User: Which surface does this minibinder cover on its target, the OCT domain of the GTPase Obg from Pediococcus pentosaceus?

Target: YEFSSEKDFTIENIDDVWVIEGEKIEKLFKMTDTTHDESLLRFARQMRGMGIDDELRRLGARNGDSVQILDFVFEFVE

Starting binder: MSFRPLLGDKAAPYSPEELRRRAKRLIRAFRRIVARFDGERRERARRMIAEIREAYARRAGPDAVALLDR

Predicted structure:
């Protein structure tokens, strides 16, 4: 029985857009019903648990910046 | 951290002016991605531009889409 833990994500800043990529986070997003607020809140907690919000802050993301994952865009709020 | 959908049926209740400002910034950023990269990243950026323009047209009317290019 094998379990692979995946922490890989990349964040690239282009103007005020932060592009997030990574196999694990993209898989989690695909399972998220973006039309349901509780599902989006759960996904936000998953991003935090992976350290994405900490990395965004470290890289200089500010309140109101945009965060892209796959074909979706979020507003970053501190 | 809070995330809020920017464009879509459940997007934040932005005024047309706020939505236009945000759409212009996003399109500019994605055009830079299109210019700098290839493959899946470039194609995804092109899709995002099209989706942003369509979402804006739905909220502000098709004539207003030209304002995104200025």
């Amino acid at each position: 029985y094998e379990f692979s833990s995946e922490k890989d994500f990349t964040i690239e800043n282009i103007d005020d857009v932060w592009v997030i990529e990574g196999e694990k986070i993209e898989k989690l997003f695909k399972m998220t019903d973006t039309t349901h607020d509780e599902s989006l809140l759960r996904f936000a907690r998953q991003m935090r648990g992976m350290g994405i919000d900490d990395e965004l802050r470290r890289l200089g993301a500010r309140n109101g910046d945009s965060v892209q994952i796959l074909d979706f865009v979020f507003e970053f709020v501190e | 951290m809070s995330f809020r959908p920017l464009l879509g049926d459940k997007a934040a209740p932005y005024s047309p002016e706020e939505l236009r400002r945000r759409a212009k910034r996003l399109i500019r950023a994605f055009r830079r991605i299109v210019a700098r990269f290839d493959g899946e990243r470039r194609e995804r950026a092109r899709r995002m531009i099209a989706e942003i323009r369509e979402a804006y047209a739905r909220r502000a009317g098709p004539d207003a889409v030209a304002l995104l290019d200025r």

Reply: It covers a sheet and its edge. A short binder strand pairs with the target around V73 and E75, setting binder F3 against target A44, M47, V67, F74 and F76. Two binder helices lie across the sheet, their arginines reaching acidic residues. All structures and binding verdicts here are computed, with no experiment behind them.

User: Taking that binder as the template, is R22Q+R44K predicted to retain less affinity?

Reply: Yes, less, and its placement becomes uncertain. In the template, binder R22 hydrogen-bonds to the backbone of target G64, and R44 forms a salt bridge with target E21. Both replacements are shorter, so either could fall out of reach.

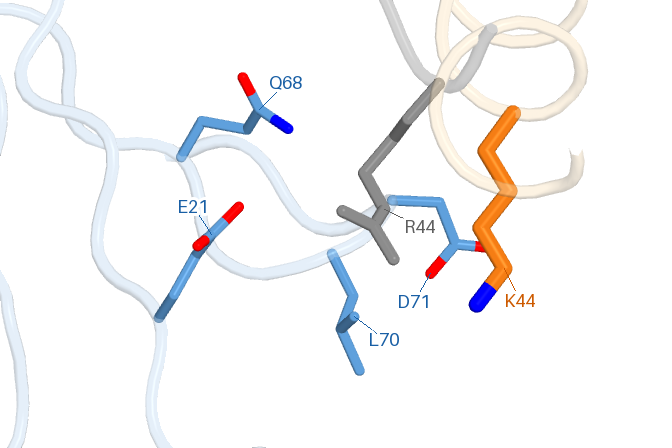
R44K near target E21, Q68, L70 and D71, with the old side chain gray, the new one orange and target residues blue. Each close-up shows one of several predicted models, with close polar atoms joined by dashes; a bond that most other predictions lack is treated as absent in the text.

User: What is the predicted consequence of R4E+F30L?

Reply: Decline. No reliable binding mode emerges. Binder R4 pairs through its backbone with target E75, so glutamate would put like charges together. Leucine may also cover less of target V17, Q68 and V73 than F30 does. Either could be responsible.

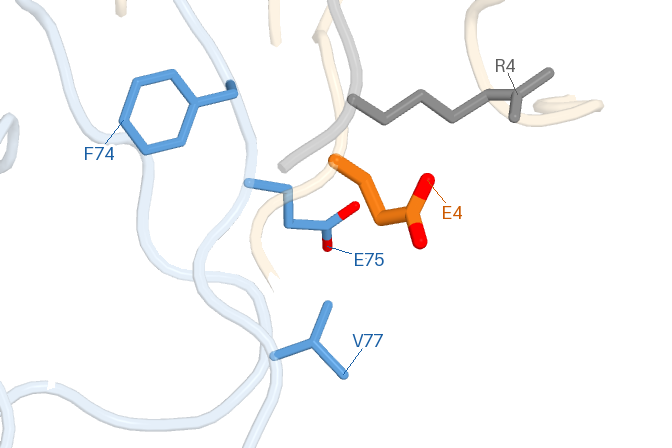
R4E beside target F74, E75 and V77.

User: Is R32K+E51R modelled as stronger, weaker or unchanged?

Reply: Stronger, and it becomes the template. Binder K32 keeps the arginine's contacts with target I14 and D15. E51 has no steady partner, whereas R51 hydrogen-bonds to the backbone of target D71, and binder R44 gains a salt bridge to that aspartate. Reversing the charge near D71 plausibly helps, though the mutations arrive together.

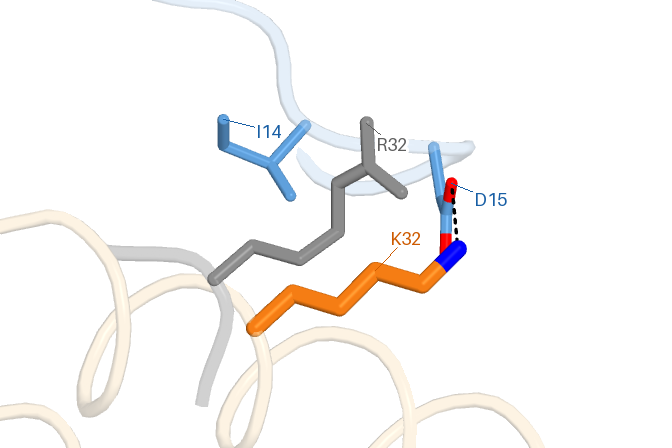
R32K beside target I14 and D15.

User: What happens to binding with L26F?

Reply: It is predicted to get much weaker. Binder L26, on the first helix, only grazes target V17, S66 and V73. The variant has no dependable placement, perhaps because the ring needs more room than this spot offers.

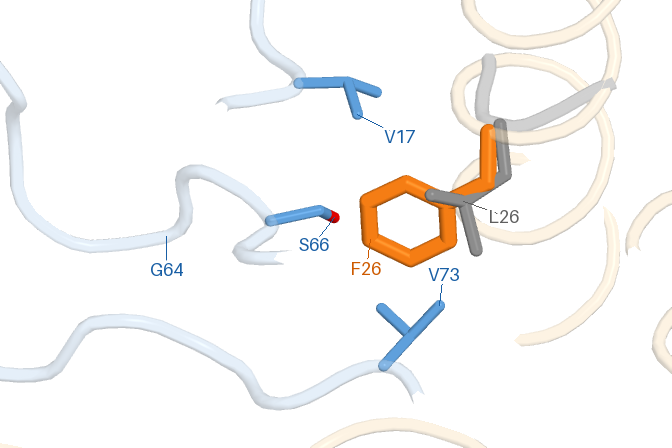
L26F laid onto the template's pose, near target V17, G64, S66 and V73.

User: Should R4Y go into affinity maturation?

Reply: It is optional, since predicted binding is about the same, and the template keeps R4. Tyrosine gives up the backbone pairing and salt bridge with target E75, and binder F3 loses target F76. The contacts don't explain why this costs so little.

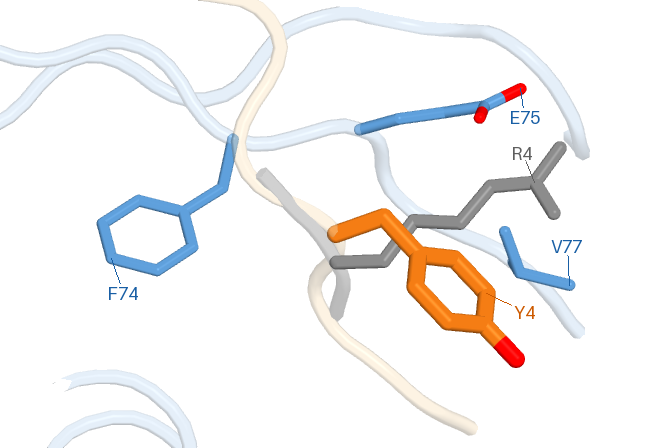
R4Y beside target F74, E75 and V77.

User: Is L26Y+K32R expected to retain less affinity than the template?

Reply: Yes, far less, with no trustworthy pose. Arginine at binder position 32 already suits target D15 in the starting design, so suspicion falls on another ring at 26, although this pair doesn't isolate it.

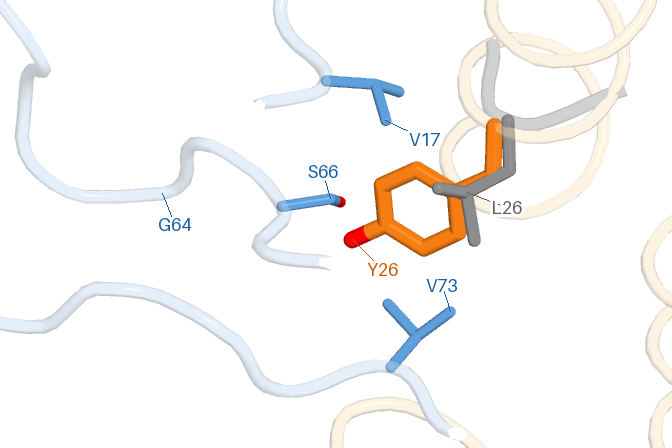
L26Y laid onto the template's pose, near target V17, G64, S66 and V73.

User: What verdict describes the prediction for L26R+M48F?

Reply: Decline, and a steep one. The binder's position is unresolved. Arginine brings length and charge near target V17 and V73, while a rigid ring replaces the flexible M48 lying against target D71, F72 and V73. Either might disturb the fit.

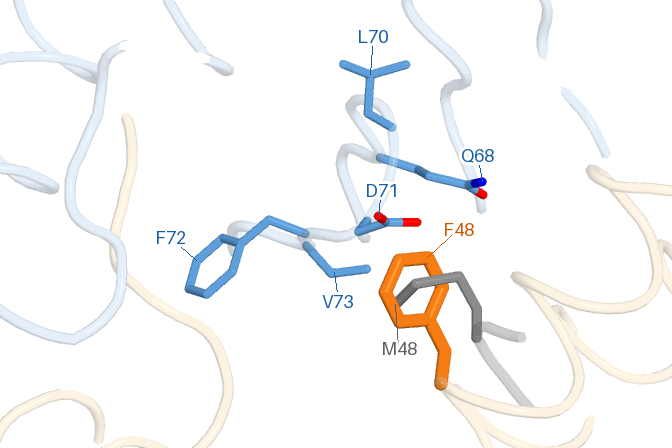
M48F near target Q68, L70, D71, F72 and V73.

User: Which bin does the prediction give R41D: stronger, weaker or no change?

Reply: Weaker, by a wide margin. Binder R41, on the second helix, forms a salt bridge with target E21, and the variant finds no convincing pose. Aspartate probably turns that attraction into repulsion.

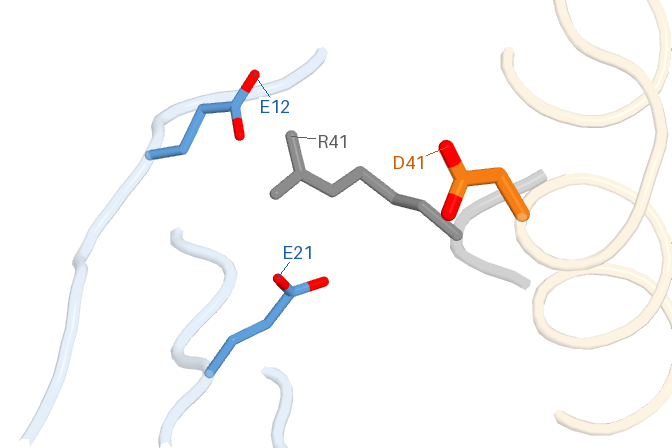
R41D near target E12 and E21.

User: What happens if we go with R44Q+R47E?

Reply: Predicted binding weakens, and the pose becomes doubtful. Binder R44 and R47 both form salt bridges with target D71, and R44 also hydrogen-bonds to the backbone of target L70. Removing one positive charge and reversing the other likely leaves this acidic loop poorly matched.

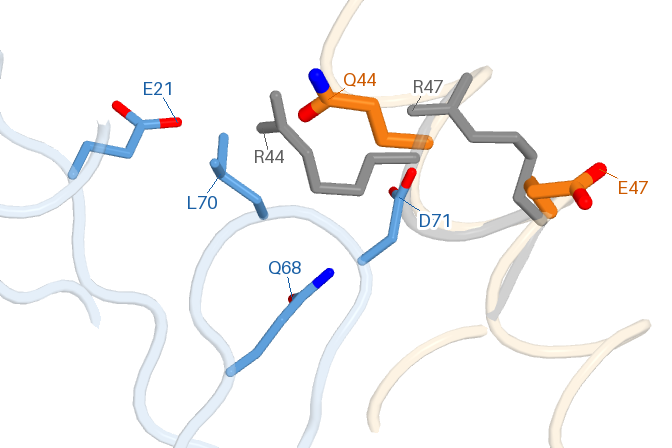
R44Q+R47E laid onto the template's pose, near target E21, Q68, L70 and D71.

User: Does R44K+R51T belong in affinity maturation?

Reply: No, it is predicted to undermine binding. Binder K44 pairs with target E21 instead of D71, and binder R41 loses its bridge to E21. T51 still touches target D71 but lacks the backbone hydrogen bond. Small hydrophobic gains elsewhere apparently fail to compensate, suggesting that keeping a positive charge at 44 is not enough in this pair.

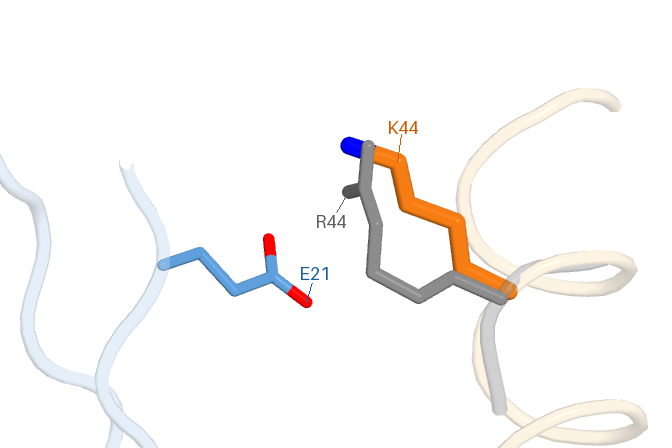
R44K near target E21, with the old binder laid onto the new pose.

User: Does R28K retain less predicted affinity?

Reply: No, about the same, so the template stands. Either side chain at binder position 28 only brushes target D15, leaving little to gain or lose.

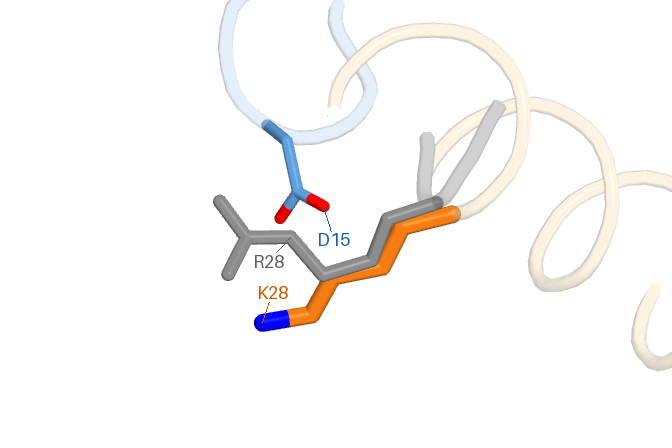
R28K near target D15.

User: Can you sum up the prediction for R41Q+R47E?

Reply: Decline, a large one, with no settled pose. The mutations remove the binder's R41 bridge to target E21 and put a negative charge opposite target D71. Their shares can't be separated, but both make the second helix less positive against an acidic surface.

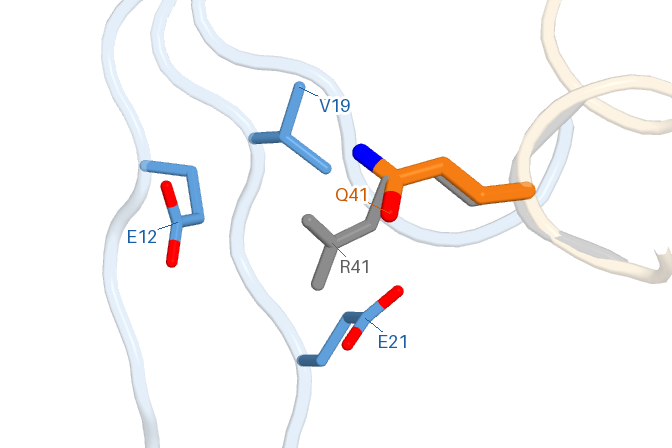
R41Q laid onto the template's pose, near target E12, V19 and E21.

User: Does L6F sort as stronger, weaker or unchanged?

Reply: It is a stronger binder by prediction, and the new template. Binder F6 keeps leucine's backbone hydrogen bond and side-chain contact with target V73. Binder P5, L7 and L26 gain contacts with target F74, F72 and V73, respectively, so the ring may seat this whole region more snugly.

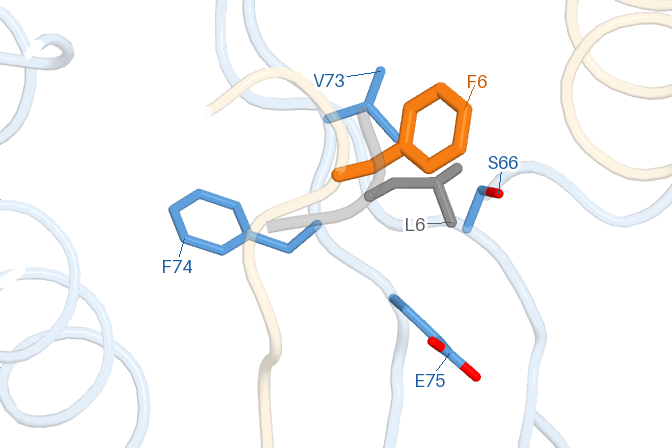
L6F near target S66, V73, F74 and E75.

User: What does K10T+F30K do to binding?

Reply: Modelled binding gets far weaker, and no clear pose survives. Threonine cannot replace binder K10's salt bridge with target D37, and lysine puts a charge where F30 covers target Q68 and V73. Both changes could be costly.

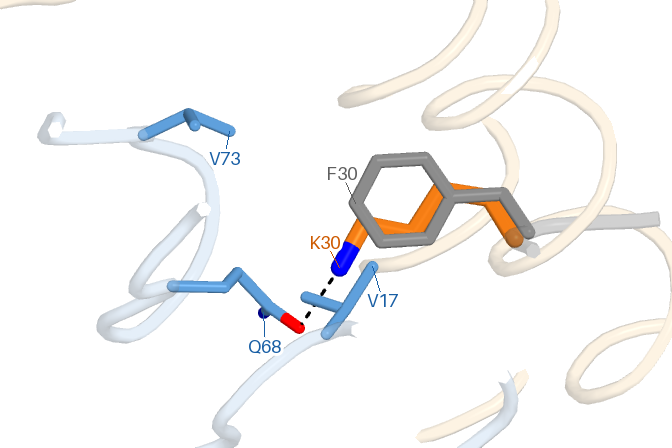
F30K near target V17, Q68 and V73.

User: Should R4N be taken into affinity maturation?

Reply: No, it is expected to weaken binding. Binder R4 has a backbone hydrogen bond and salt bridge with target E75 and rests against V77, while asparagine only skims the strand. Binder F3, P5 and Y14 also lose contacts, suggesting a looser strand pairing.

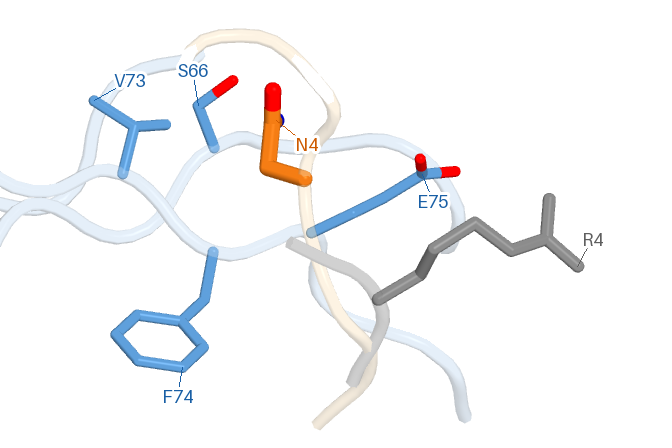
R4N near target S66, V73, F74 and E75, with the old binder laid onto the new pose.

User: On the template containing F6, is R4Y predicted to retain less affinity?

Reply: Yes, far less. Tyrosine again loses the links to target E75, but now the backbone hydrogen bond from binder position 6 to target V73 goes too. That may be why a mutation tolerated alongside L6 is costly alongside F6.

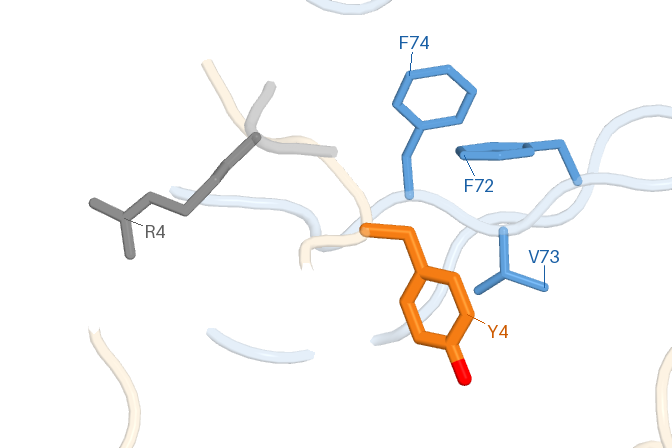
R4Y near target F72, V73 and F74, with the old binder laid onto the new pose.

User: What is the computed effect of K32R alone?

Reply: Improvement, so the template takes it. Binder K32 bridges only to target D15, whereas arginine's broader charged group reaches D15 and D16 and hydrogen-bonds to the D15 backbone. Binder R36 also gains D15, though R25 loses D16. In hindsight, this points to E51R as the helpful half of R32K+E51R.

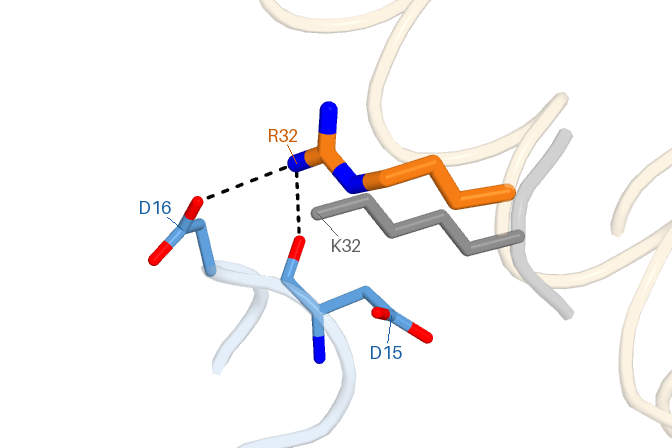
K32R beside target D15 and D16.

User: Where does F30Y+M48L fall: stronger, weaker or no change?

Reply: Stronger in the prediction, and both mutations are kept. Binder Y30 preserves the ring's contacts, adds target V17 and hydrogen-bonds to target Q68. L48 stays against target D71 and F72, trading V73 for Q68. Binder R41 loses its bridge to target E21, and R51 its hydrogen bond to D71. Better coverage of Q68 may outweigh those losses, but neither mutation is tested alone.

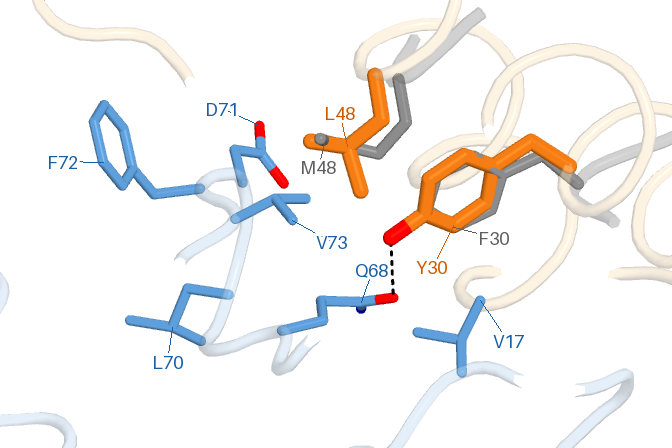
F30Y+M48L near target V17, Q68, L70, D71, F72 and V73.

User: Which design comes out best, and what does this target want?

Reply: That last variant, which is L6F+F30Y+M48L+E51R relative to the start, has a confidently modelled interface and far better predicted binding.

Final binder: MSFRPFLGDKAAPYSPEELRRRAKRLIRAYRRIVARFDGERRERARRLIARIREAYARRAGPDAVALLDR

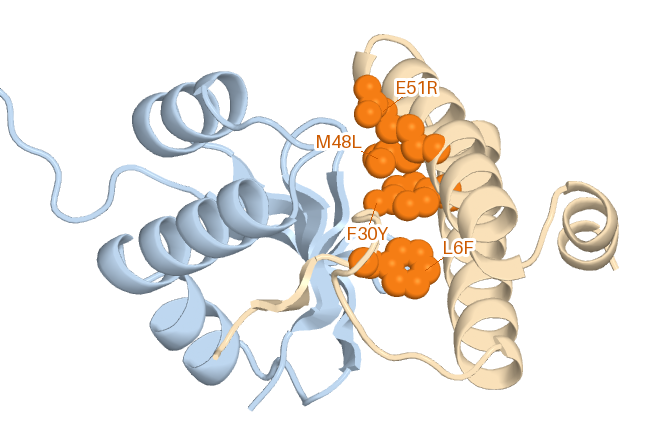
The final complex, with the target pale blue, the binder pale orange and side chains that differ from the start as orange spheres.

The predictions favor a binder strand paired along target V73 to V77, with arginine at binder position 4 facing target E75 and phenylalanine at 6 against V73. Binder F3, never varied, occupies the hydrophobic site around target M47, V67, F74 and F76. Over the sheet, they favor leucine at binder 26, and tyrosine at 30 together with leucine at 48 around target Q68.

On the acidic rim, they favor binder arginines: R32 for target D15 and D16, R41 for E12 or E21, and R44 and R47 for D71. R51 comes with a predicted gain but has no steady contact in the final complex.

They disfavor aspartate at binder 41, a ring at 26 and giving up R4 once F6 is present. Glutamate at 4 or 47, arginine at 26, phenylalanine at 48 and leucine or lysine at 30 also look risky, though each appears only in paired mutations.